# Side-chain replacements in a minibinder against kiwifruit lipid-transfer protein 1

The binder covers a mostly helical surface of non-specific lipid-transfer protein 1 from Actinidia deliciosa, where threonines and other polar residues lie among nonpolar side chains and a few charged ones.

Target sequence: AVSCGQVDTALTPCLTYLTKGGTPSTQCCSGVRSLKSMTGTKVPDRQAACNCLKQAAARYQGIKDAAAALSQKCGVQLSVPISRSTDCSKIS

Starting binder sequence: SLLEEEIRKFLNMIRDFVEALRAKKAGKKLGTEFARVVDNMGFSDKEIDEQLEEFESMPPEELERMGRKIFSN

Structure prediction before any mutation:
């Protein structure tokens, strides 16, 4: 099962990028790929990860633009965006 | 005080992440949630070294500034 601790841990390598800008490190993008792995198996896991990503996005309110761009900058297609506004009940 | 608590949790998270990286480099298996996530990221030895240096070279004041930036309005 996906926990919010797992989501937060996966984003930890991205903290420098999120706070200072620039290009996400390879370690950061490996964390983003880990998030994709967490969201790519079962619907309950995707919905749990979605809720944790919403909480993370709210927690990261001072850096929301960098967080929103992260999947695109890493070239990772996340089925669950890093956004406060995501409707997690619609994730399939 | 709520901000101070969030910053403390942020610092604890970084400490736990660093410990997980050090354990992975040492070939130790930790049963923690942090260690399992770190294993799944598949860091090379070079990537572990770079990540450790990044966080360990930051003085506590810089880490606190990161936390304040993350949680500020």
């Amino acid at each position: 099962a996906v926990s919010c601790g797992q989501v937060d841990t996966a984003l930890t390598p991205c903290l420098t990028y999120l706070t200072k800008g620039g290009t996400p490190s390879t370690q950061c993008c490996s964390g983003v790929r880990s998030l994709k792995s967490m969201t790519g198996t079962k619907v309950p896991d995707r919905q749990a990860a979605c809720n944790c990503l919403k909480q993370a996005a709210a927690r990261y309110q001072g850096i929301k633009d960098a967080a929103a761009a992260l999947s695109q900058k890493c070239g990772v297609q996340l089925s669950v965006p890093i956004s406060r506004s995501t409707d997690c009940s619609k994730i399939s | 005080s709520l901000l101070e608590e969030e910053i403390r949790k942020f610092l604890n998270m970084i400490r736990d992440f660093v410990e997980a990286l050090r354990a992975k480099k040492a070939g130790k298996k930790l049963g923690t949630e942090f260690a399992r996530v770190v294993d799944n990221m598949g860091f090379s030895d070079k990537e572990i070294d770079e990540q450790l240096e990044e966080f360990e070279s930051m003085p506590p004041e810089e880490l606190e500034r990161m936390g304040r930036k993350i949680f500020s309005n």

All structures and binding effects described here are computed, and none is measured experimentally.

The binder has 73 residues and four helices. Helix 1 lies against target D8, T12, P13 and L15, and helix 2 against target Q6, T9 and A10. Helix 3 reaches target T16, T26 and Q27, while helix 4 extends toward target T19, K20 and R59. Each variant is made from and compared with the reference, the best design so far, which is initially the starting binder.

## V37A/S72Q

Predicted affinity is essentially unchanged by V37A/S72Q. In helix 2, alanine keeps the valine's contact with target T9 but no longer reaches target Q6. Binder position 72 hydrogen-bonds to target G62 through backbone atoms, which glutamine supplies as serine does. Neither replacement is carried forward.

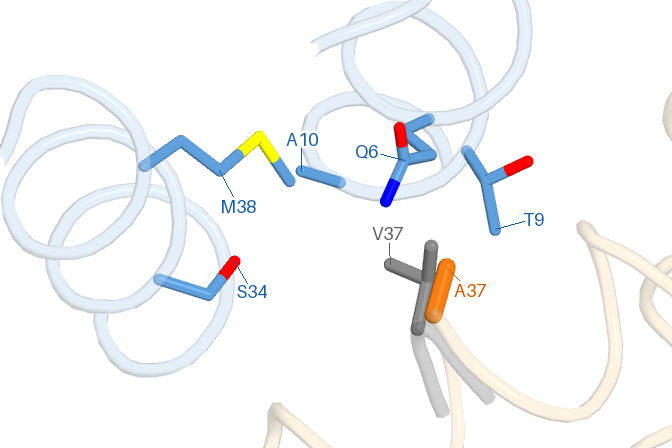
V37A is shown with the old side chain in gray, the new one in orange, and target Q6, T9 and their neighbors in blue. Throughout, dashed lines are the polar contacts of just the one model drawn; only those that persist from model to model count as bonds in the text.

## S44T/E47M

S44T/E47M is computed to be neutral, and the reference stands. Binder loop position 44 has no persistent target contact with either side chain. In helix 3, methionine gives up the glutamate's hydrogen bond to target T26 but rests against target T26 and Q27 and keeps the backbone hydrogen bond to the latter. Packing may compensate for the missing polar contact.

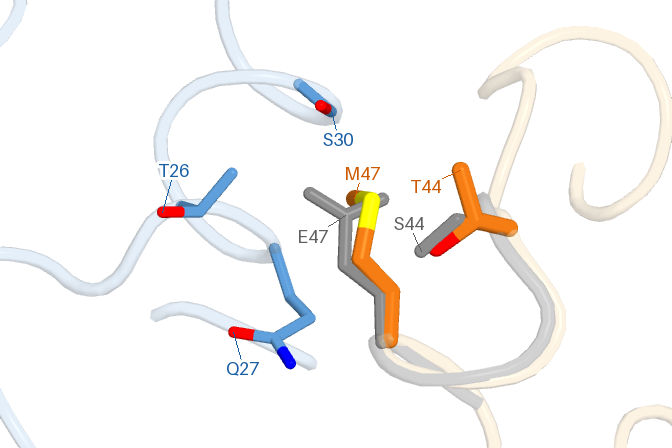
E47M and S44T are shown with target T26, Q27 and S30.

## V37P/M41A

V37P/M41A gives a predicted loss and is set aside. Binder M41, in helix 2, fits among target T9, A10, P13 and G31, whereas alanine only grazes target S34. Proline retains the valine's contacts but lacks the backbone NH that supports a helix. Lost packing, helix strain or both could be responsible.

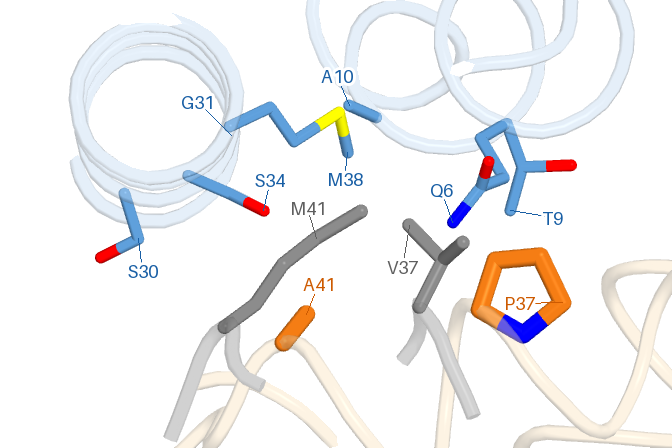
V37P and M41A are shown with target residues including Q6, T9, A10, G31 and S34.

## F17L/F43L

With F17L/F43L, predicted affinity stays about level, and the reference is kept. Leucine at binder position 17, in helix 1, covers target T12 and P13 as phenylalanine does. At loop position 43, leucine holds target Q27 but loses target S30. Neither site appears to require an aromatic ring.

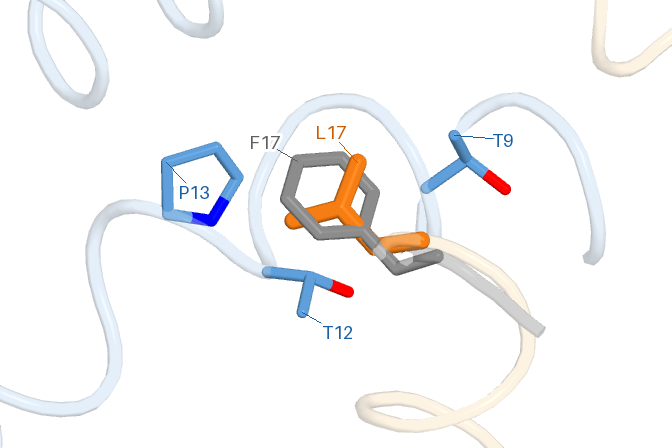
F17L is shown with target T9, T12 and P13.

## F43W/N73D

F43W/N73D makes no appreciable predicted difference and is not retained. Tryptophan extends the loop's packing from target Q27 and S30 to target P13, but binder M41 loses target T9 and binder E47 loses its hydrogen bond to target T26. These changes may offset one another. The binder's terminal residue only brushes target Q61 in either form.

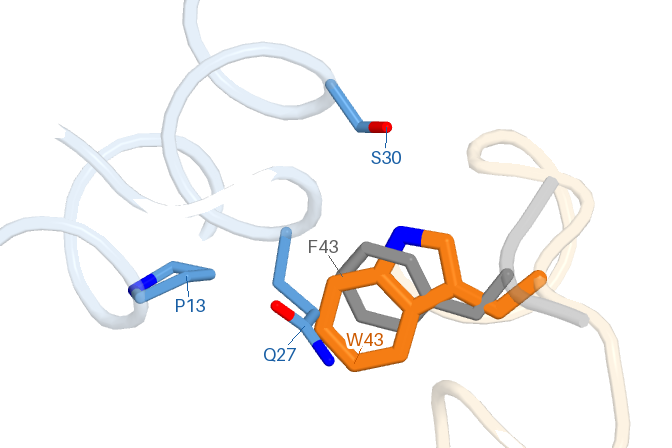
F43W is shown with target P13, Q27 and S30.

## F17Y/V37G

The computed effect of F17Y/V37G is neutral, leaving the reference in place. Tyrosine preserves the ring's contacts with target T12 and P13. Glycine removes nearly all the valine's packing against target Q6 and T9, which suggests, as V37A does, that this side chain contributes little in the starting binder.

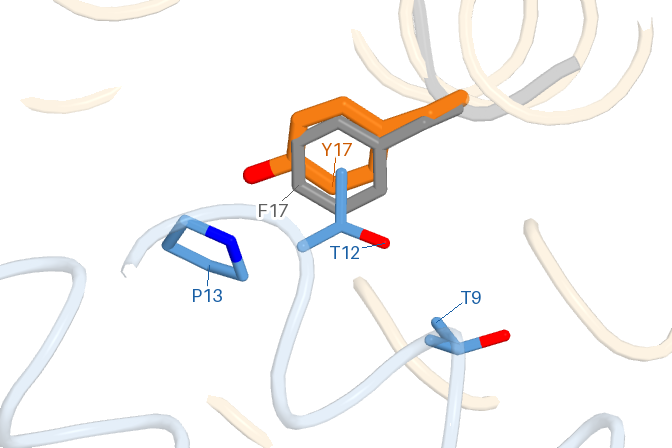
F17Y is shown with target T9, T12 and P13.

## F17I/Q51V

Predicted affinity is lower for F17I/Q51V, which is discarded. Isoleucine meets target T9 and T12 instead of T12 and P13, while valine in helix 3 keeps the glutamine's contacts with target P13 and Q27. Binder M41 also loses target G31. Both new residues branch close to the backbone and may fit these helical sites poorly, although their effects cannot be separated.

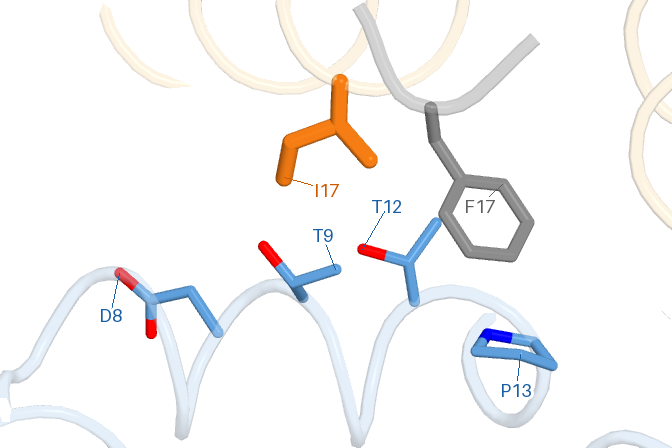
F17I is shown with target D8, T9, T12 and P13.

## E33N/E54N

E33N/E54N yields neither a predicted gain nor a loss and is not kept. In helix 2, the shorter asparagine abandons a hydrogen bond to target S3 and packing against target Q6, so these contacts seem dispensable. In helix 3, asparagine still hydrogen-bonds to target T16, without the glutamate's packing.

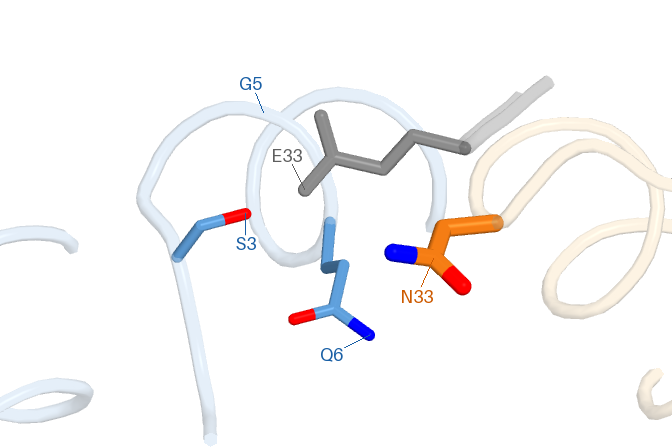
E33N is shown with target S3, G5 and Q6.

## M41W/M66T

M41W/M66T is computed to be strongly unfavorable and is rejected. In the reference, binder M41 nestles among target T9, A10, P13 and G31, and binder M66, in helix 4, covers target L15 and T19. The variant cannot be placed reliably on the target, so its contacts are unknown. Tryptophan may be too bulky for the first site, or threonine too short and polar for the second.

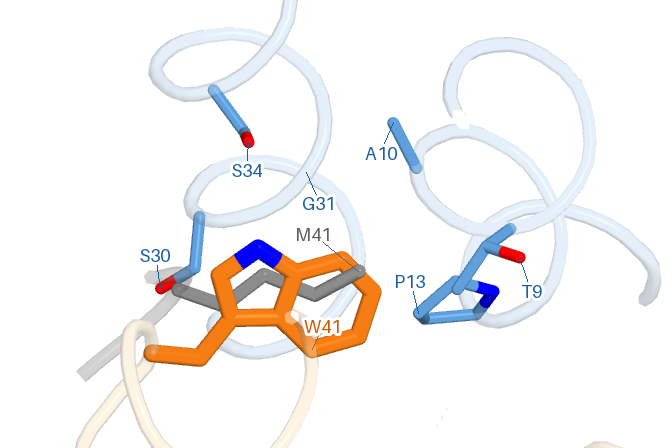
M41W is shown with target residues including T9, A10, P13 and G31.

## E50L/Q51L

Predicted affinity for E50L/Q51L is similar to that of the reference, which remains. Leucine at binder position 50 cannot make the glutamate's hydrogen bond to target Q27. Its helix 3 neighbor L51 takes over the glutamine's packing against target P13 and Q27, suggesting that the amide is unnecessary there.

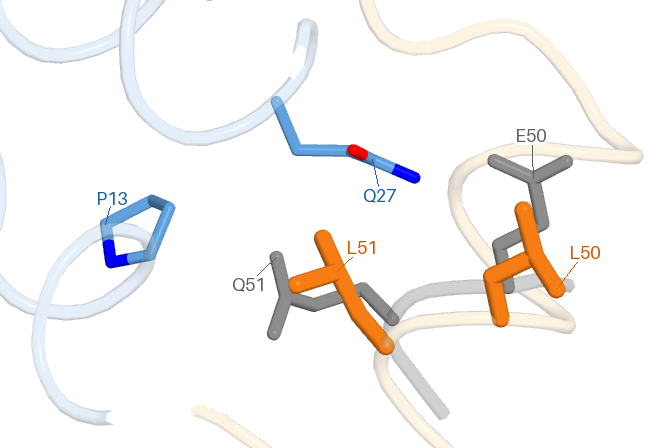
Q51L and E50L are shown with target P13 and Q27.

## E33Q/F43P

E33Q/F43P brings a predicted loss and is dropped. Glutamine reproduces the glutamate's contacts with target S3 and Q6. Proline, however, surrenders almost all the phenylalanine's packing against target Q27 and S30, and nearby binder M41 loses target T9 and A10. The loop replacement is the likelier cause, perhaps through its smaller surface or restricted backbone.

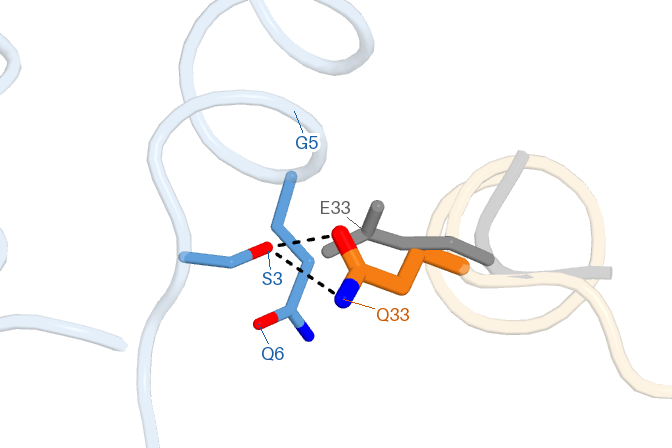
E33Q is shown with target S3, G5 and Q6.

## M13K/E54H

M13K/E54H leaves predicted affinity about the same and is not adopted. In helix 1, lysine lies against target D8 as methionine does, forming no salt bridge despite the opposite charges. Histidine maintains both the hydrogen bond and the packing between binder position 54 and target T16.

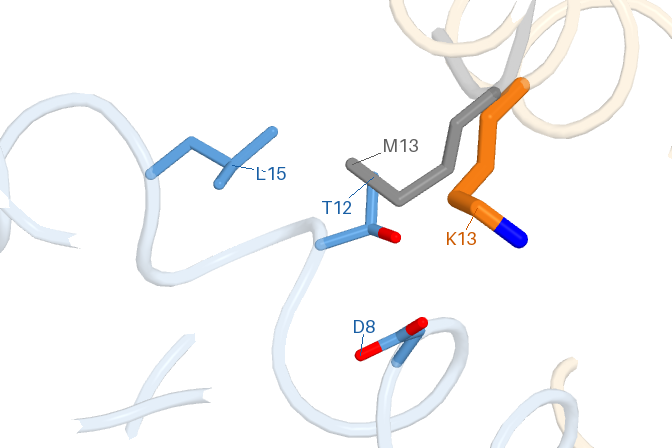
M13K is shown with target D8, T12 and L15.

## F10R/F17Q

For F10R/F17Q, predicted affinity is much lower, and the reference stands. The two helix 1 phenylalanines cover target L15 (binder F10) and target T12 and P13 (binder F17). No dependable arrangement of the complex emerges for the variant. Placing charged and polar groups against this largely nonpolar patch is plausibly costly, but the share of each replacement is unknown.

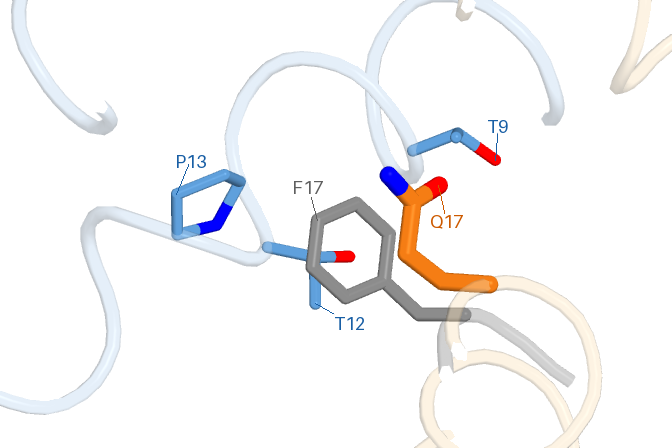
F17Q is shown with target T9, T12 and P13.

## E47N/M66Q

E47N/M66Q produces a large predicted loss and is set aside. The binding geometry becomes uncertain, so the fate of the original contacts, binder E47 with target T26 and Q27 and binder M66 with target L15 and T19, is unresolved. Both variants with a polar residue at binder position 66 fare badly, suggesting a need for nonpolar packing there, although each has a second replacement.

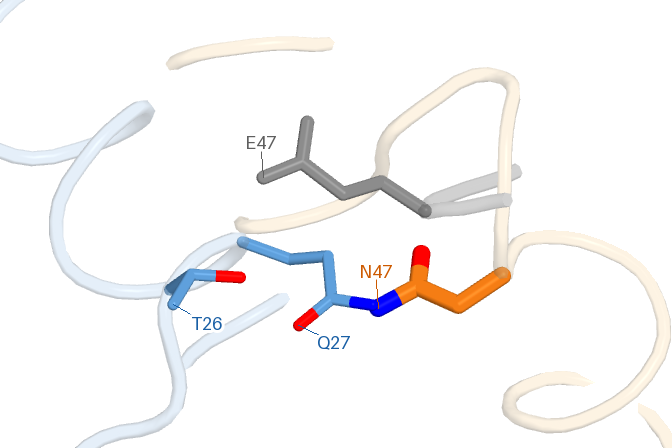
E47N is shown with target T26 and Q27, with the variant overlaid on the reference pose.

## F10T/F34T

F10T/F34T produces a large predicted gain and becomes the reference. The rings at binder positions 10 and 34 rest against target L15 and T9, respectively, whereas the threonines scarcely reach them. Binder E6 gains a salt bridge with target R59, and binder I70 replaces F71 in packing against that arginine. Binder K69 loses its hydrogen bond to the backbone of target T19.

These contacts do not readily explain so large a change. Removing a bulky ring may let the helices settle better against the target.

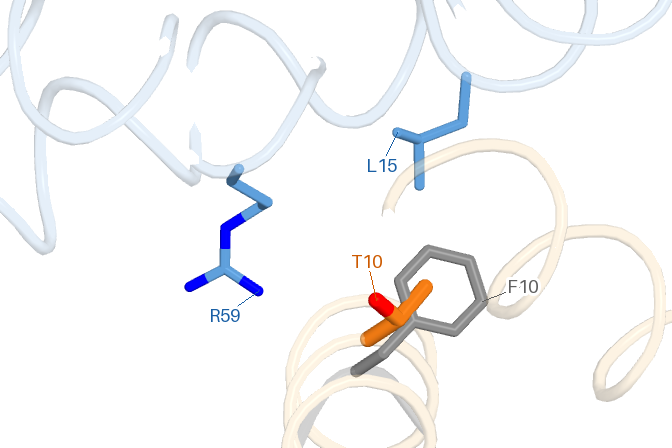
F10T is shown with target L15 and R59.

## T10F/N40L

With T10F/N40L, predicted affinity is higher, and both replacements are carried forward. The restored phenylalanine again covers target L15. In helix 2, where asparagine only skims target S34, leucine packs against target M38, a suitable nonpolar partner. Binder V37 also reaches target M38 and binder M41 adds target S30, although the salt bridge from binder E6 disappears.

Either replacement could supply the gain. The design now differs from the start only by F34T/N40L, so its predicted advantage does not require threonine at binder position 10.

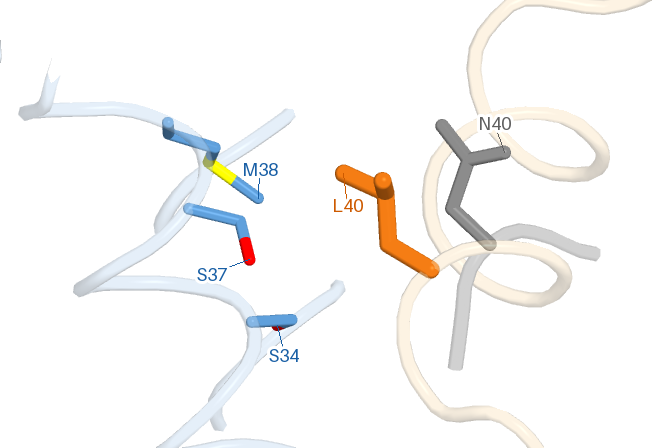
N40L is shown with target S34, S37 and M38.

## E47R/K69E

E47R/K69E is computed to be highly unfavorable and is not retained. The binder adopts a different pose, in which position 47 leaves target T26 and Q27. The arginine instead forms a salt bridge with target D8 and lies against the like-charged target R59. In helix 4, binder K69 hydrogen-bonds to the backbone of target T19 in the current reference, whereas glutamate finds no lasting partner. One or both charge reversals may disfavor the original arrangement.

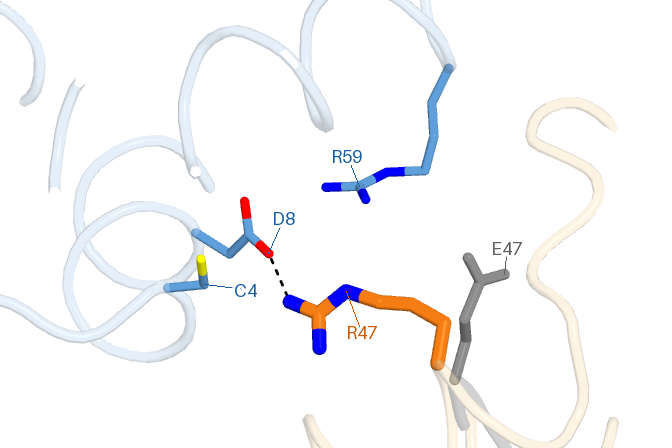
E47R is shown with target C4, D8 and R59, with the reference binder overlaid on the variant's pose.

## E6R/F71M

E6R/F71M is computed to be favorable and becomes the reference. In helix 1, a glutamate with no persistent contact gives way to an arginine that only grazes target R59. In helix 4, methionine packs against target R59 as phenylalanine does. Binder N73 now rests against that arginine and hydrogen-bonds to its backbone, while binder I14 loses target L15. The flexible methionine may help the C terminus approach, but neither replacement is tested alone.

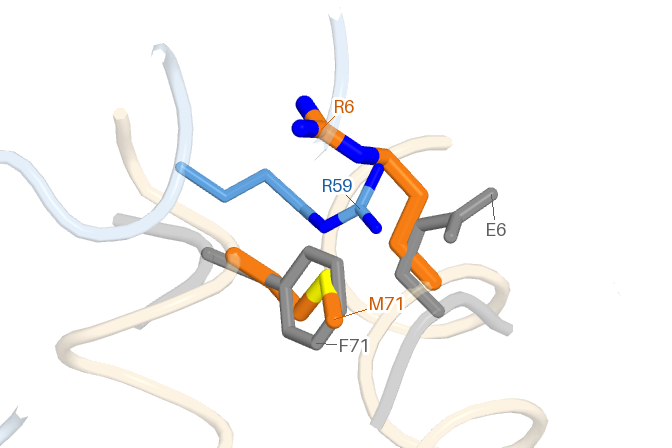
F71M and E6R are shown with target R59.

## E6R/F34T/N40L/F71M and the preferences of the target

The best design overall carries E6R/F34T/N40L/F71M. Its predicted affinity is much higher than that of the starting binder, and its interface is modelled with confidence.

Final binder sequence: SLLEERIRKFLNMIRDFVEALRAKKAGKKLGTETARVVDLMGFSDKEIDEQLEEFESMPPEELERMGRKIMSN

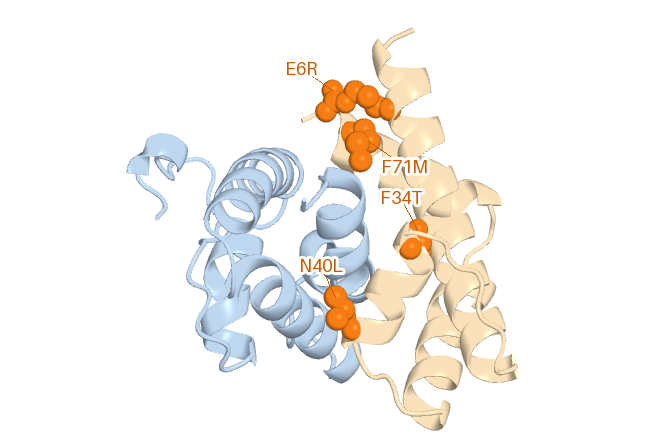
The whole final complex is shown with the target in pale blue, the binder in pale orange, and side chains that differ from the start as orange spheres.

The predictions favor nonpolar coverage of the target helix running through T9, A10, T12, P13 and L15, although paired replacements make each positional preference an inference. On the binder, this means methionine at 41 and 66, phenylalanine, leucine or tyrosine at 17, and a sizable hydrophobic residue at 43 beside target Q27. Position 10 accommodates phenylalanine or threonine. The favored combination also has threonine at 34, leucine at 40 against target M38, and arginine at 6 with methionine at 71, where the binder's C terminus engages target R59.

Binder positions 13, 33, 37, 50 and 54 appear more permissive, and several polar contacts can be lost at little predicted cost. The predictions argue against combinations that make position 41 very small or very bulky, put polar residues at 66 or at both 10 and 17, introduce proline at 37 or 43, place β-branched residues at both 17 and 51, or reverse the charges at 47 and 69 together.